The starting design was a 118-residue nanobody, modelled with its CDR2 and part of its framework against the strands of a DUF4288 domain-containing protein from an unclassified Xanthomonas. Binding effects and structures alike were computed, not measured.

Target sequence: MPAYLYTVWFRDNAVDQCEQDHEWPACIEIVAPHAELAAAWGTALASDYARRHVGLTRLGQSIEALAAGPSGKLPLVQYGAPATDAEIGW

Starting nanobody: EVQLVESGGGLVQPGGSLRLSCAASDYIFSFLVMGWYRQAPGKGREFVAAIVSGGATIYADSVKGRFTISRDNSKNTVYLQMNSLRAEDTAVYYCAARGAGRGGPSYWGQGTQVTVSS

In silico complex, binder last:
């Protein structure tokens, strides 16, 4: 089953805009049948994360295929599987 | 030692265009995310645009439809094409290379000034 890199940029409104962690990319690799499903699951994970971490605003997101498969350098989750904060690594 | 080097800044009229370039070493260019940030006087650095290792792009809402990030792997260079420039785009623009998560970019360029005067 294909793997995809999901990236979302967060703005943390609780962090001073002068701090480097005011805006940062969250990345996770998702195994899914298609890019659309991987993006949908990434969106679900990011929405749930932002709901649980007051002050986070999503700035934008992207999805891209991992032609060589999972990198081994980022957390890897399955489409549709619930994941904890430790498992997503954000 | 190779670093990130920005170029292409300058003075431009509102509605004008500029293309910024960021030359990087091979190992810096292989970072997961290459991006552009900007810093206006008296403000913090803010995210502008990013390009992820496979070519996917992400833009801040304030620049969507006006700015385009791209890269040329053969030249180890990232570009920011800035169109329809506005006074509020005036800032020092920084190229950065980073991984995922918090902690900020691993590498920053020295910055290039963009001034949009009305």
């Amino acid at each position: 089953m294909p793997a995809y890199l999901y990236t979302v940029w967060f703005r943390d409104n609780a962090v001073d805009q002068c701090e480097q962690d005011h805006e940062w990319p969250a990345c996770i690799e998702i195994v899914a049948p298609h890019a659309e499903l991987a993006a949908a699951w990434g969106t679900a994970l990011a929405s749930d994360y932002a709901r649980r971490h007051v002050g986070l605003t999503r700035l934008g997101q992207s999805i891209e295929a991992l032609a060589a498969g999972p990198s081994g350098k980022l957390p890897l989750v399955q489409y549709g599987a619930p994941a904890t904060d430790a498992e997503i690594g954000w | 030692e190779v670093q990130l080097v920005e170029s292409g800044g300058g003075l431009v009229q509102p509605g004008g265009s500029l293309r910024l370039s960021c030359a990087a070493s091979d190992y810096i260019f292989s970072f997961l995310v290459m991006g552009w940030y900007r810093q206006a006087p008296g403000k913090g650095r803010e995210f502008v645009a990013a390009i992820v290792s496979g070519g996917a792009t992400i833009y801040a809402d304030s620049v969507k439809g006006r700015f385009t990030i791209s890269r040329d792997n053969s030249k180890n260079t990232v570009y920011l094409q800035m169109n329809s420039l506005r006074a509020e785009d005036t800032a020092v623009y920084y190229c950065a290379a980073r991984g995922a998560g918090r902690g900020g970019p691993s590498y920053w360029g020295q910055g290039t000034q963009v001034t949009v005067s009305s």

Residues were numbered sequentially along each chain, not by an antibody scheme. Binder Y37, F47, A50 and I58 gathered around target W9, CDR2 hydrogen-bonded to target E64, and CDR3 lay along target D21, W24, P25 and C27. Each mutant was built on the baseline, the best design so far, and swaps always refer to the binder.

The first mutant was I58S+R98E+G99P. I58 had rested on target T7, W9 and G60 to S62, R98 had lain against target P25, and G99 had grazed it. Predicted binding went down sharply, and no reliable pose emerged. Side-chain size, charge and backbone freedom had changed together, so the cause could not be isolated.

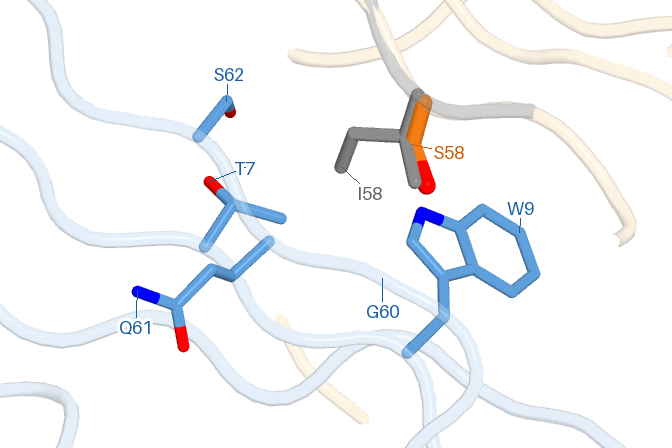
I58S laid onto the earlier pose near target T7, W9 and Q61, with the old side chain gray, the new one orange and target residues blue. Each close-up shows one of several predicted models, with close polar atoms joined by dashes; the text goes by what most predictions agree on, which may be fewer bonds.

In L32I+R102P, L32 had contacted target C27, while R102 had lain on target D21 and W24 and hydrogen-bonded to Y49 and the W90 backbone. Against the baseline, the pair was predicted to leave a poorer binder. Its placement was uncertain, perhaps because proline has neither arginine's reach nor its hydrogen-bond donors.

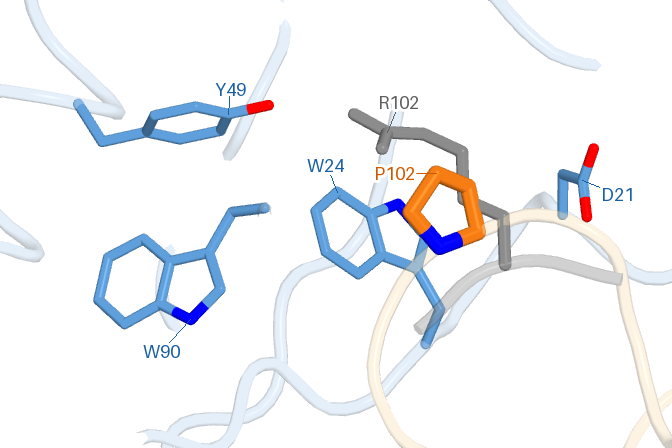
R102P beside target D21, W24, Y49 and W90.

V52E+S53G+G55L altered CDR2, where V52 had packed against target T7 and E64 and the other two had skimmed E64. The prediction was a worse binder, with no dependable pose. A new carboxylate beside the target's glutamate may have been repelled.

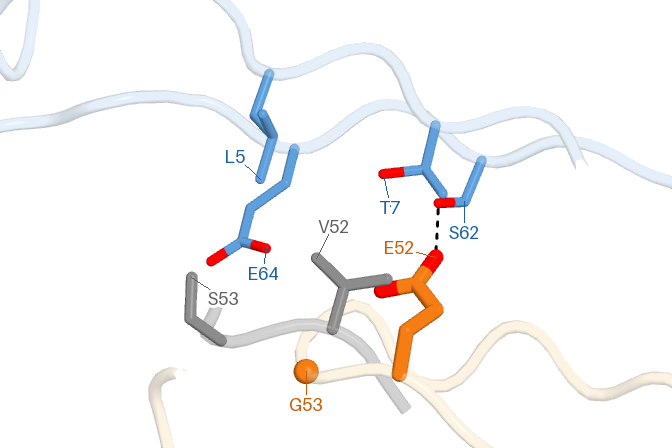
V52E and S53G near target T7, S62 and E64.

G54R+G55K replaced two glycines near target E64, the first bonded to it through its backbone. The mutant's affinity was estimated to be close to the baseline's. R54 formed a salt bridge with E64, but binder Y37 left target W9 and binder I58 left target G60 and Q61, possibly cancelling any benefit.

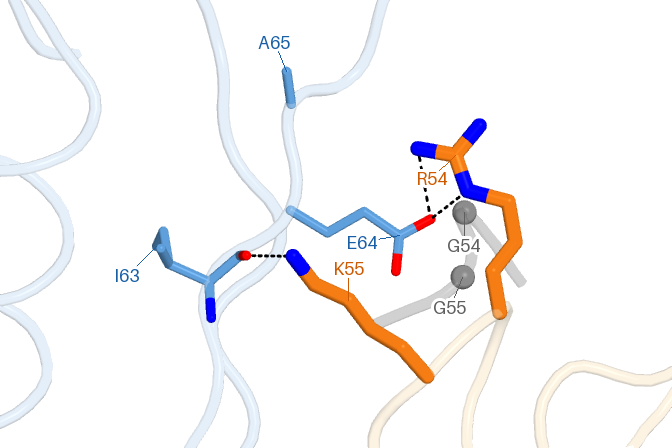
G54R and G55K beside target I63, E64 and A65.

In A56S+G101N, A56 had met target E64 through packing and a backbone hydrogen bond, and G101 had paired with the backbone of target P25. In terms of predicted binding, this was an improvement, and it became the baseline. With the old contacts intact, S56 added hydrogen bonds to target S62 and E64, and N101 added one to the target C27 backbone. Binder R98 also gained a salt bridge to target D21. Small polar side chains seemed to reach nearby partners without crowding them, though the credit could not be divided.

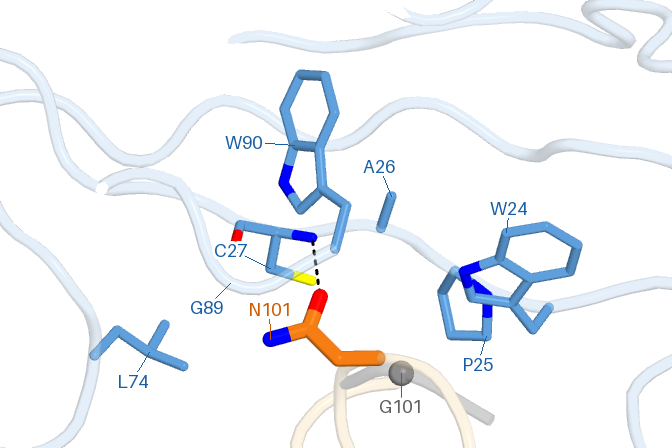
G101N beside target P25, A26 and C27.

R98N+G104S came next. Besides its salt bridge and its contact with target P25, R98 had bonded to the backbone of target Q20 and E23, and the G104 backbone had bonded to target Q20. Modelled binding fell steeply, and the pose was unresolved. The shorter asparagine may have failed to reach its partners, or serine may have strained the loop.

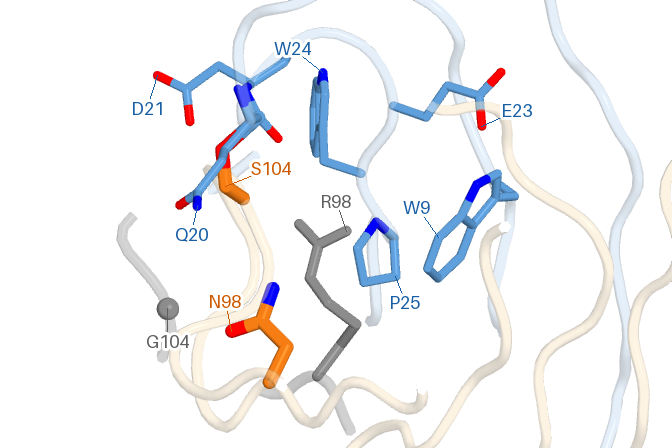
R98N and G104S near target Q20, D21, E23 and P25.

S53T+S56A+N101G changed a residue at the fringe of target E64 and removed the side chains bonded to target S62, E64 and C27. It was predicted to bind more poorly than the baseline. Those side-chain bonds vanished, as did the R98 salt bridge, while T53 stayed peripheral. This supported the value of S56 and N101 as a pair.

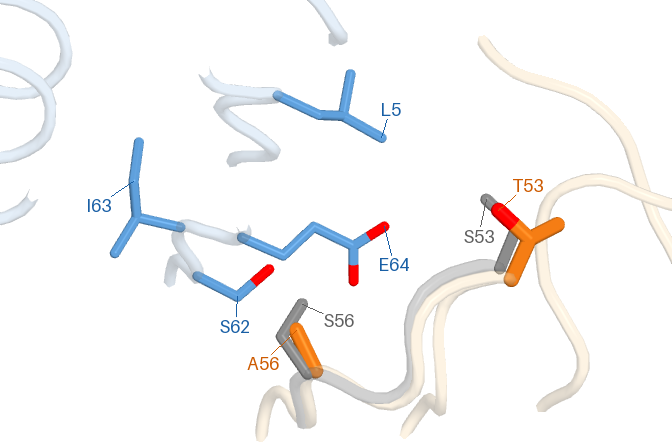
S56A and S53T near target S62, I63 and E64.

S56A+R102A removed the hydroxyl bonded to target S62 and E64 and the arginine spanning target D21, W24 and Y49. The computed result was a worse binder. A56 kept only its backbone bond to E64, and A102 touched only W24, suggesting that methyl groups could not replace the lost polar contacts.

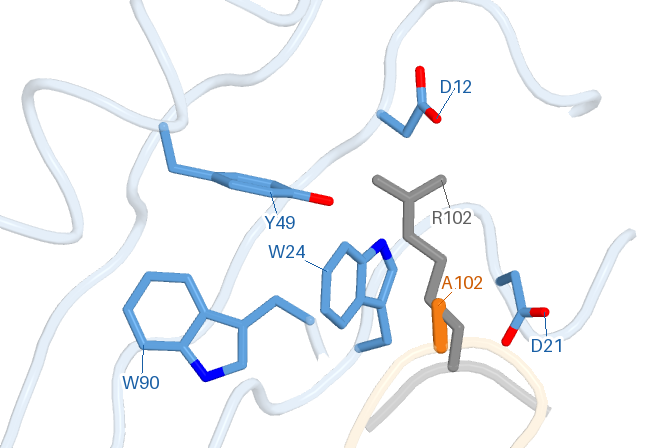
R102A beside target D21, W24 and Y49.

I58L+R102F changed that same arginine and the isoleucine lying across target T7, W9 and G60 to S62. Affinity was estimated to be far below the baseline's. L58 retained only W9 and G60, F102 found no lasting contact, and binder S56 lost its bond to target S62. An aromatic ring apparently could not stand in for arginine.

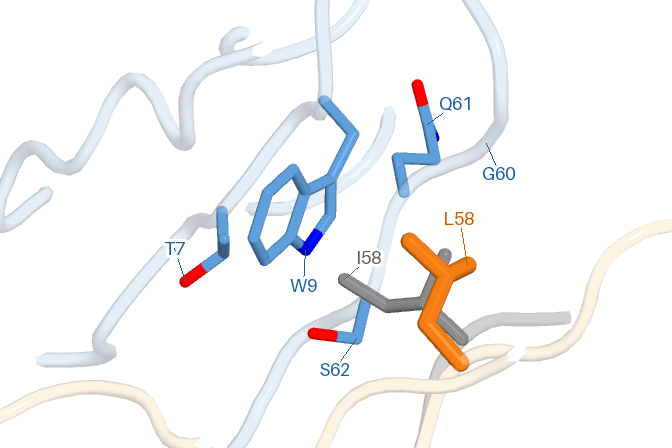
I58L beside target T7, W9, G60, Q61 and S62.

R98L+A100G replaced the arginine engaging target Q20, D21, E23 and P25 and the alanine resting on target C27. For predicted binding it was a large step backward. No trustworthy pose remained; leucine offered no polar group, and glycine may have loosened CDR3.

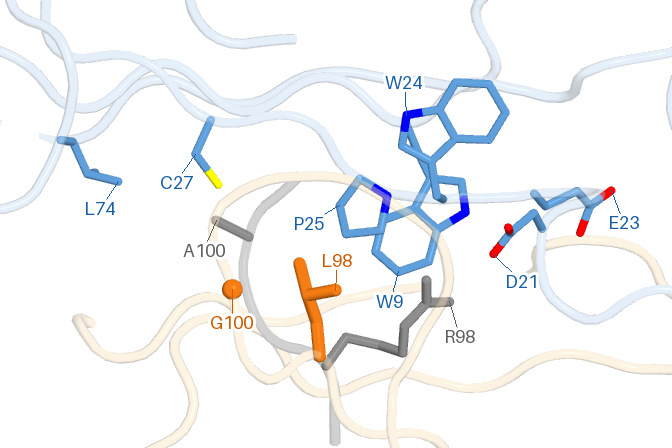
R98L and A100G near target D21, E23, P25 and C27.

In T57P+I58L, T57 had brushed target Q61 and S62, next to the broad footprint of I58. Predicted binding went down. P57 made no stable contact, L58 touched only target W9 and L59, and binder Y37 and F47 lost contacts with the target strands. Proline may have distorted the binder's strand, although leucine again covered less of the target than isoleucine had.

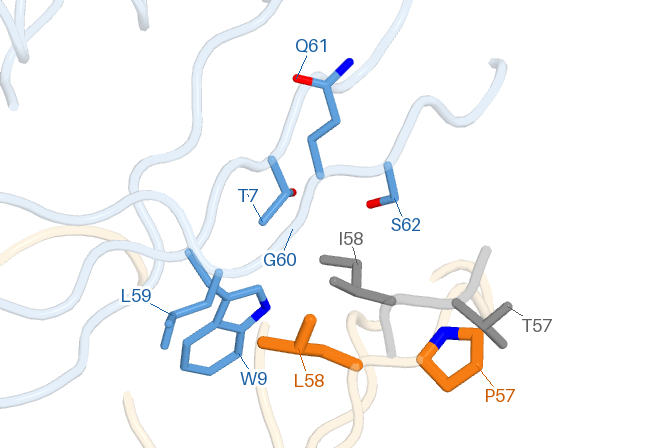
I58L and T57P near target W9, L59, Q61 and S62.

S56Q+R102W enlarged the serine bonded to target S62 and E64 and replaced the arginine bonded to target Y49. Against the baseline, it was predicted to leave a much poorer binder. The complex could not be placed reliably, and either bulkier side chain might have been responsible.

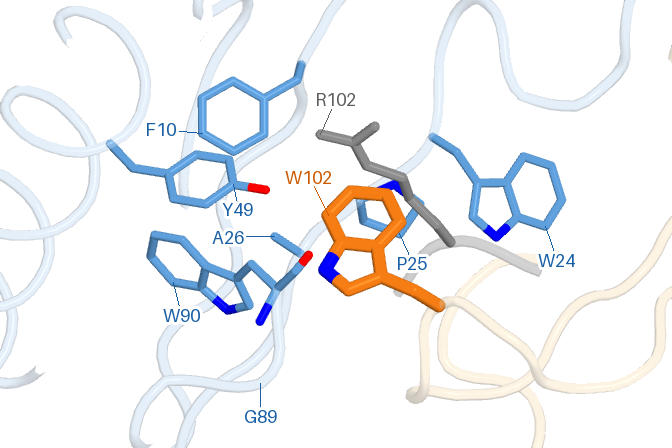
R102W near target W24, Y49 and W90.

G54K+T57Y+G104Y replaced glycines whose backbones had bonded to target E64 and Q20, respectively, and the threonine at the edge of target S62. The prediction was a worse binder. Both backbone bonds survived and binder S53 gained a bond to target E64, but binder V52 left E64 and binder S56 lost its bond to target S62. These mixed changes did not clearly explain the decline.

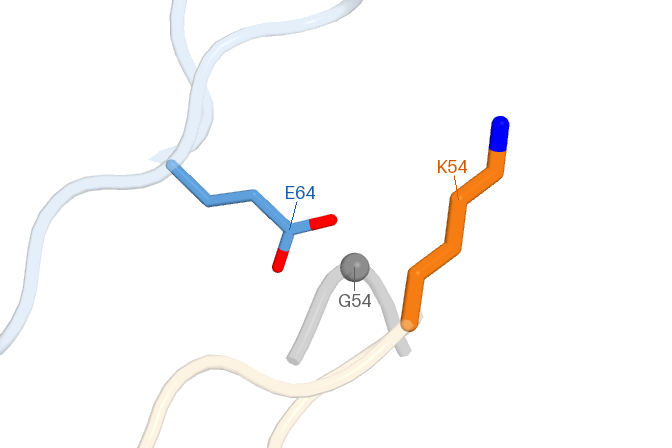
G54K beside target E64.

R98E+P105A reversed the charge paired with target D21 and removed a proline with no lasting target contact. Estimated affinity was higher than the baseline's, and both swaps were carried forward. E98 gave up arginine's polar contacts but lay against target W9 and P25, while binder Y37 gained a hydrogen bond to W9 and the binder G55 backbone one to target E64. The salt bridge was thus dispensable here. A105 stayed off the target, but may have let CDR3 settle differently.

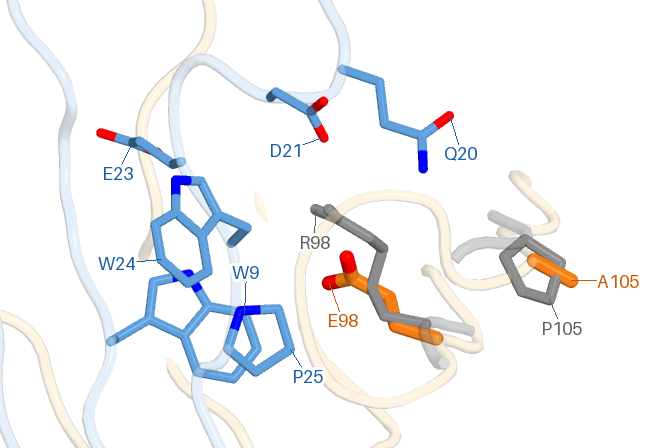
R98E and P105A near target W9, D21 and P25.

In F31Y+I58S+G99P, F31 had made no persistent contact, I58 had covered target T7 and G60 to S62, and G99 had grazed target P25. Predicted binding improved, giving a new baseline. S58 lay against target W9 and Q61 and bonded to the Q61 backbone, while Y31 and P99 added no contacts. Binder Y37 moved from target W9 to E23, and binder Q39 and R45 bonded to target Q17. Every swap from the first mutant was now present, so their effects appeared to depend on the surrounding sequence.

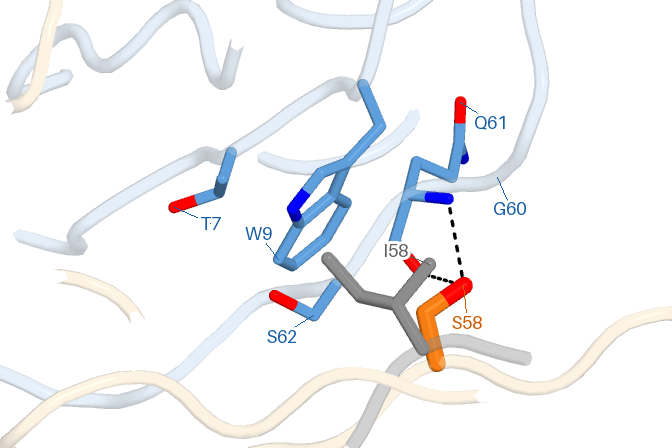
I58S beside target W9, Q61 and S62.

E98L+N101L put leucines where E98 had touched target P25 and N101 had bonded to the target backbone at P25 and C27. Modelled binding dropped sharply, with no credible pose. Leucine could not supply asparagine's side-chain hydrogen bond, and it may have been too hydrophobic for position 98, close to the target's acidic residues.

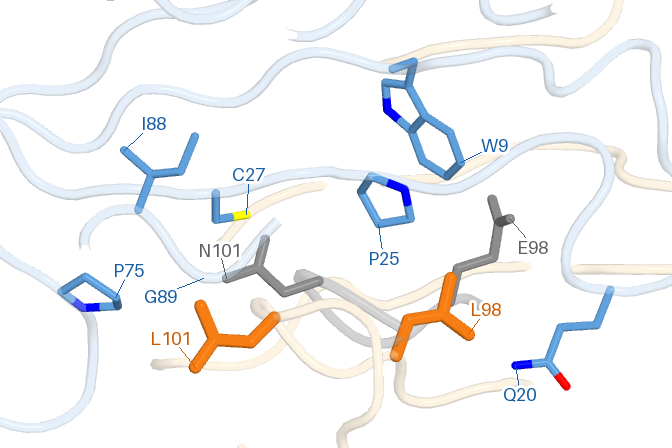
N101L and E98L near target W9, P25 and C27.

The best design therefore carried F31Y+A56S+I58S+R98E+G99P+G101N+P105A. It was predicted to bind far better than the start, with a confidently modelled interface.

Final nanobody: EVQLVESGGGLVQPGGSLRLSCAASDYIFSYLVMGWYRQAPGKGREFVAAIVSGGSTSYADSVKGRFTISRDNSKNTVYLQMNSLRAEDTAVYYCAAEPANRGGASYWGQGTQVTVSS

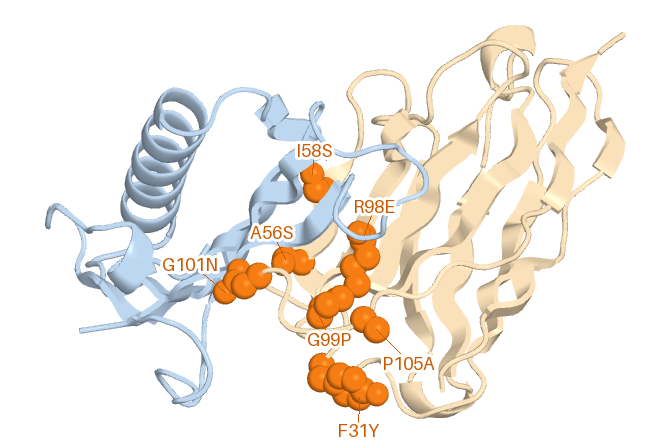
The final complex, with the target pale blue, the binder pale orange and side chains that differ from the start as orange spheres.

Overall, the predictions favored a hydrophobic core with polar contacts around it. Binder V33, F47, A50 and V52 covered target W9, while framework Q39 and R45 held target Q17 and R45 formed a salt bridge with target E23. Along target Q61 to E64, the preferred side chains were small hydroxyl-bearing ones, S56 and, in the final context, S58. In CDR3, the predictions favored A100 against target C27, N101 bonding to the target backbone, and the long, hydrogen-bonding R102 reaching target W24, Y49 and W90. Position 98, against target P25, accepted a long charged side chain, with glutamate favored only in designs that also carried A105.

The predictions disfavored mutants that replaced R102, placed leucine at 58 or 98, or put glutamate at 52, and added positive charge near target E64 brought no gain. Because every mutant combined swaps, these preferences were inferences about combinations and not fixed rules for single positions.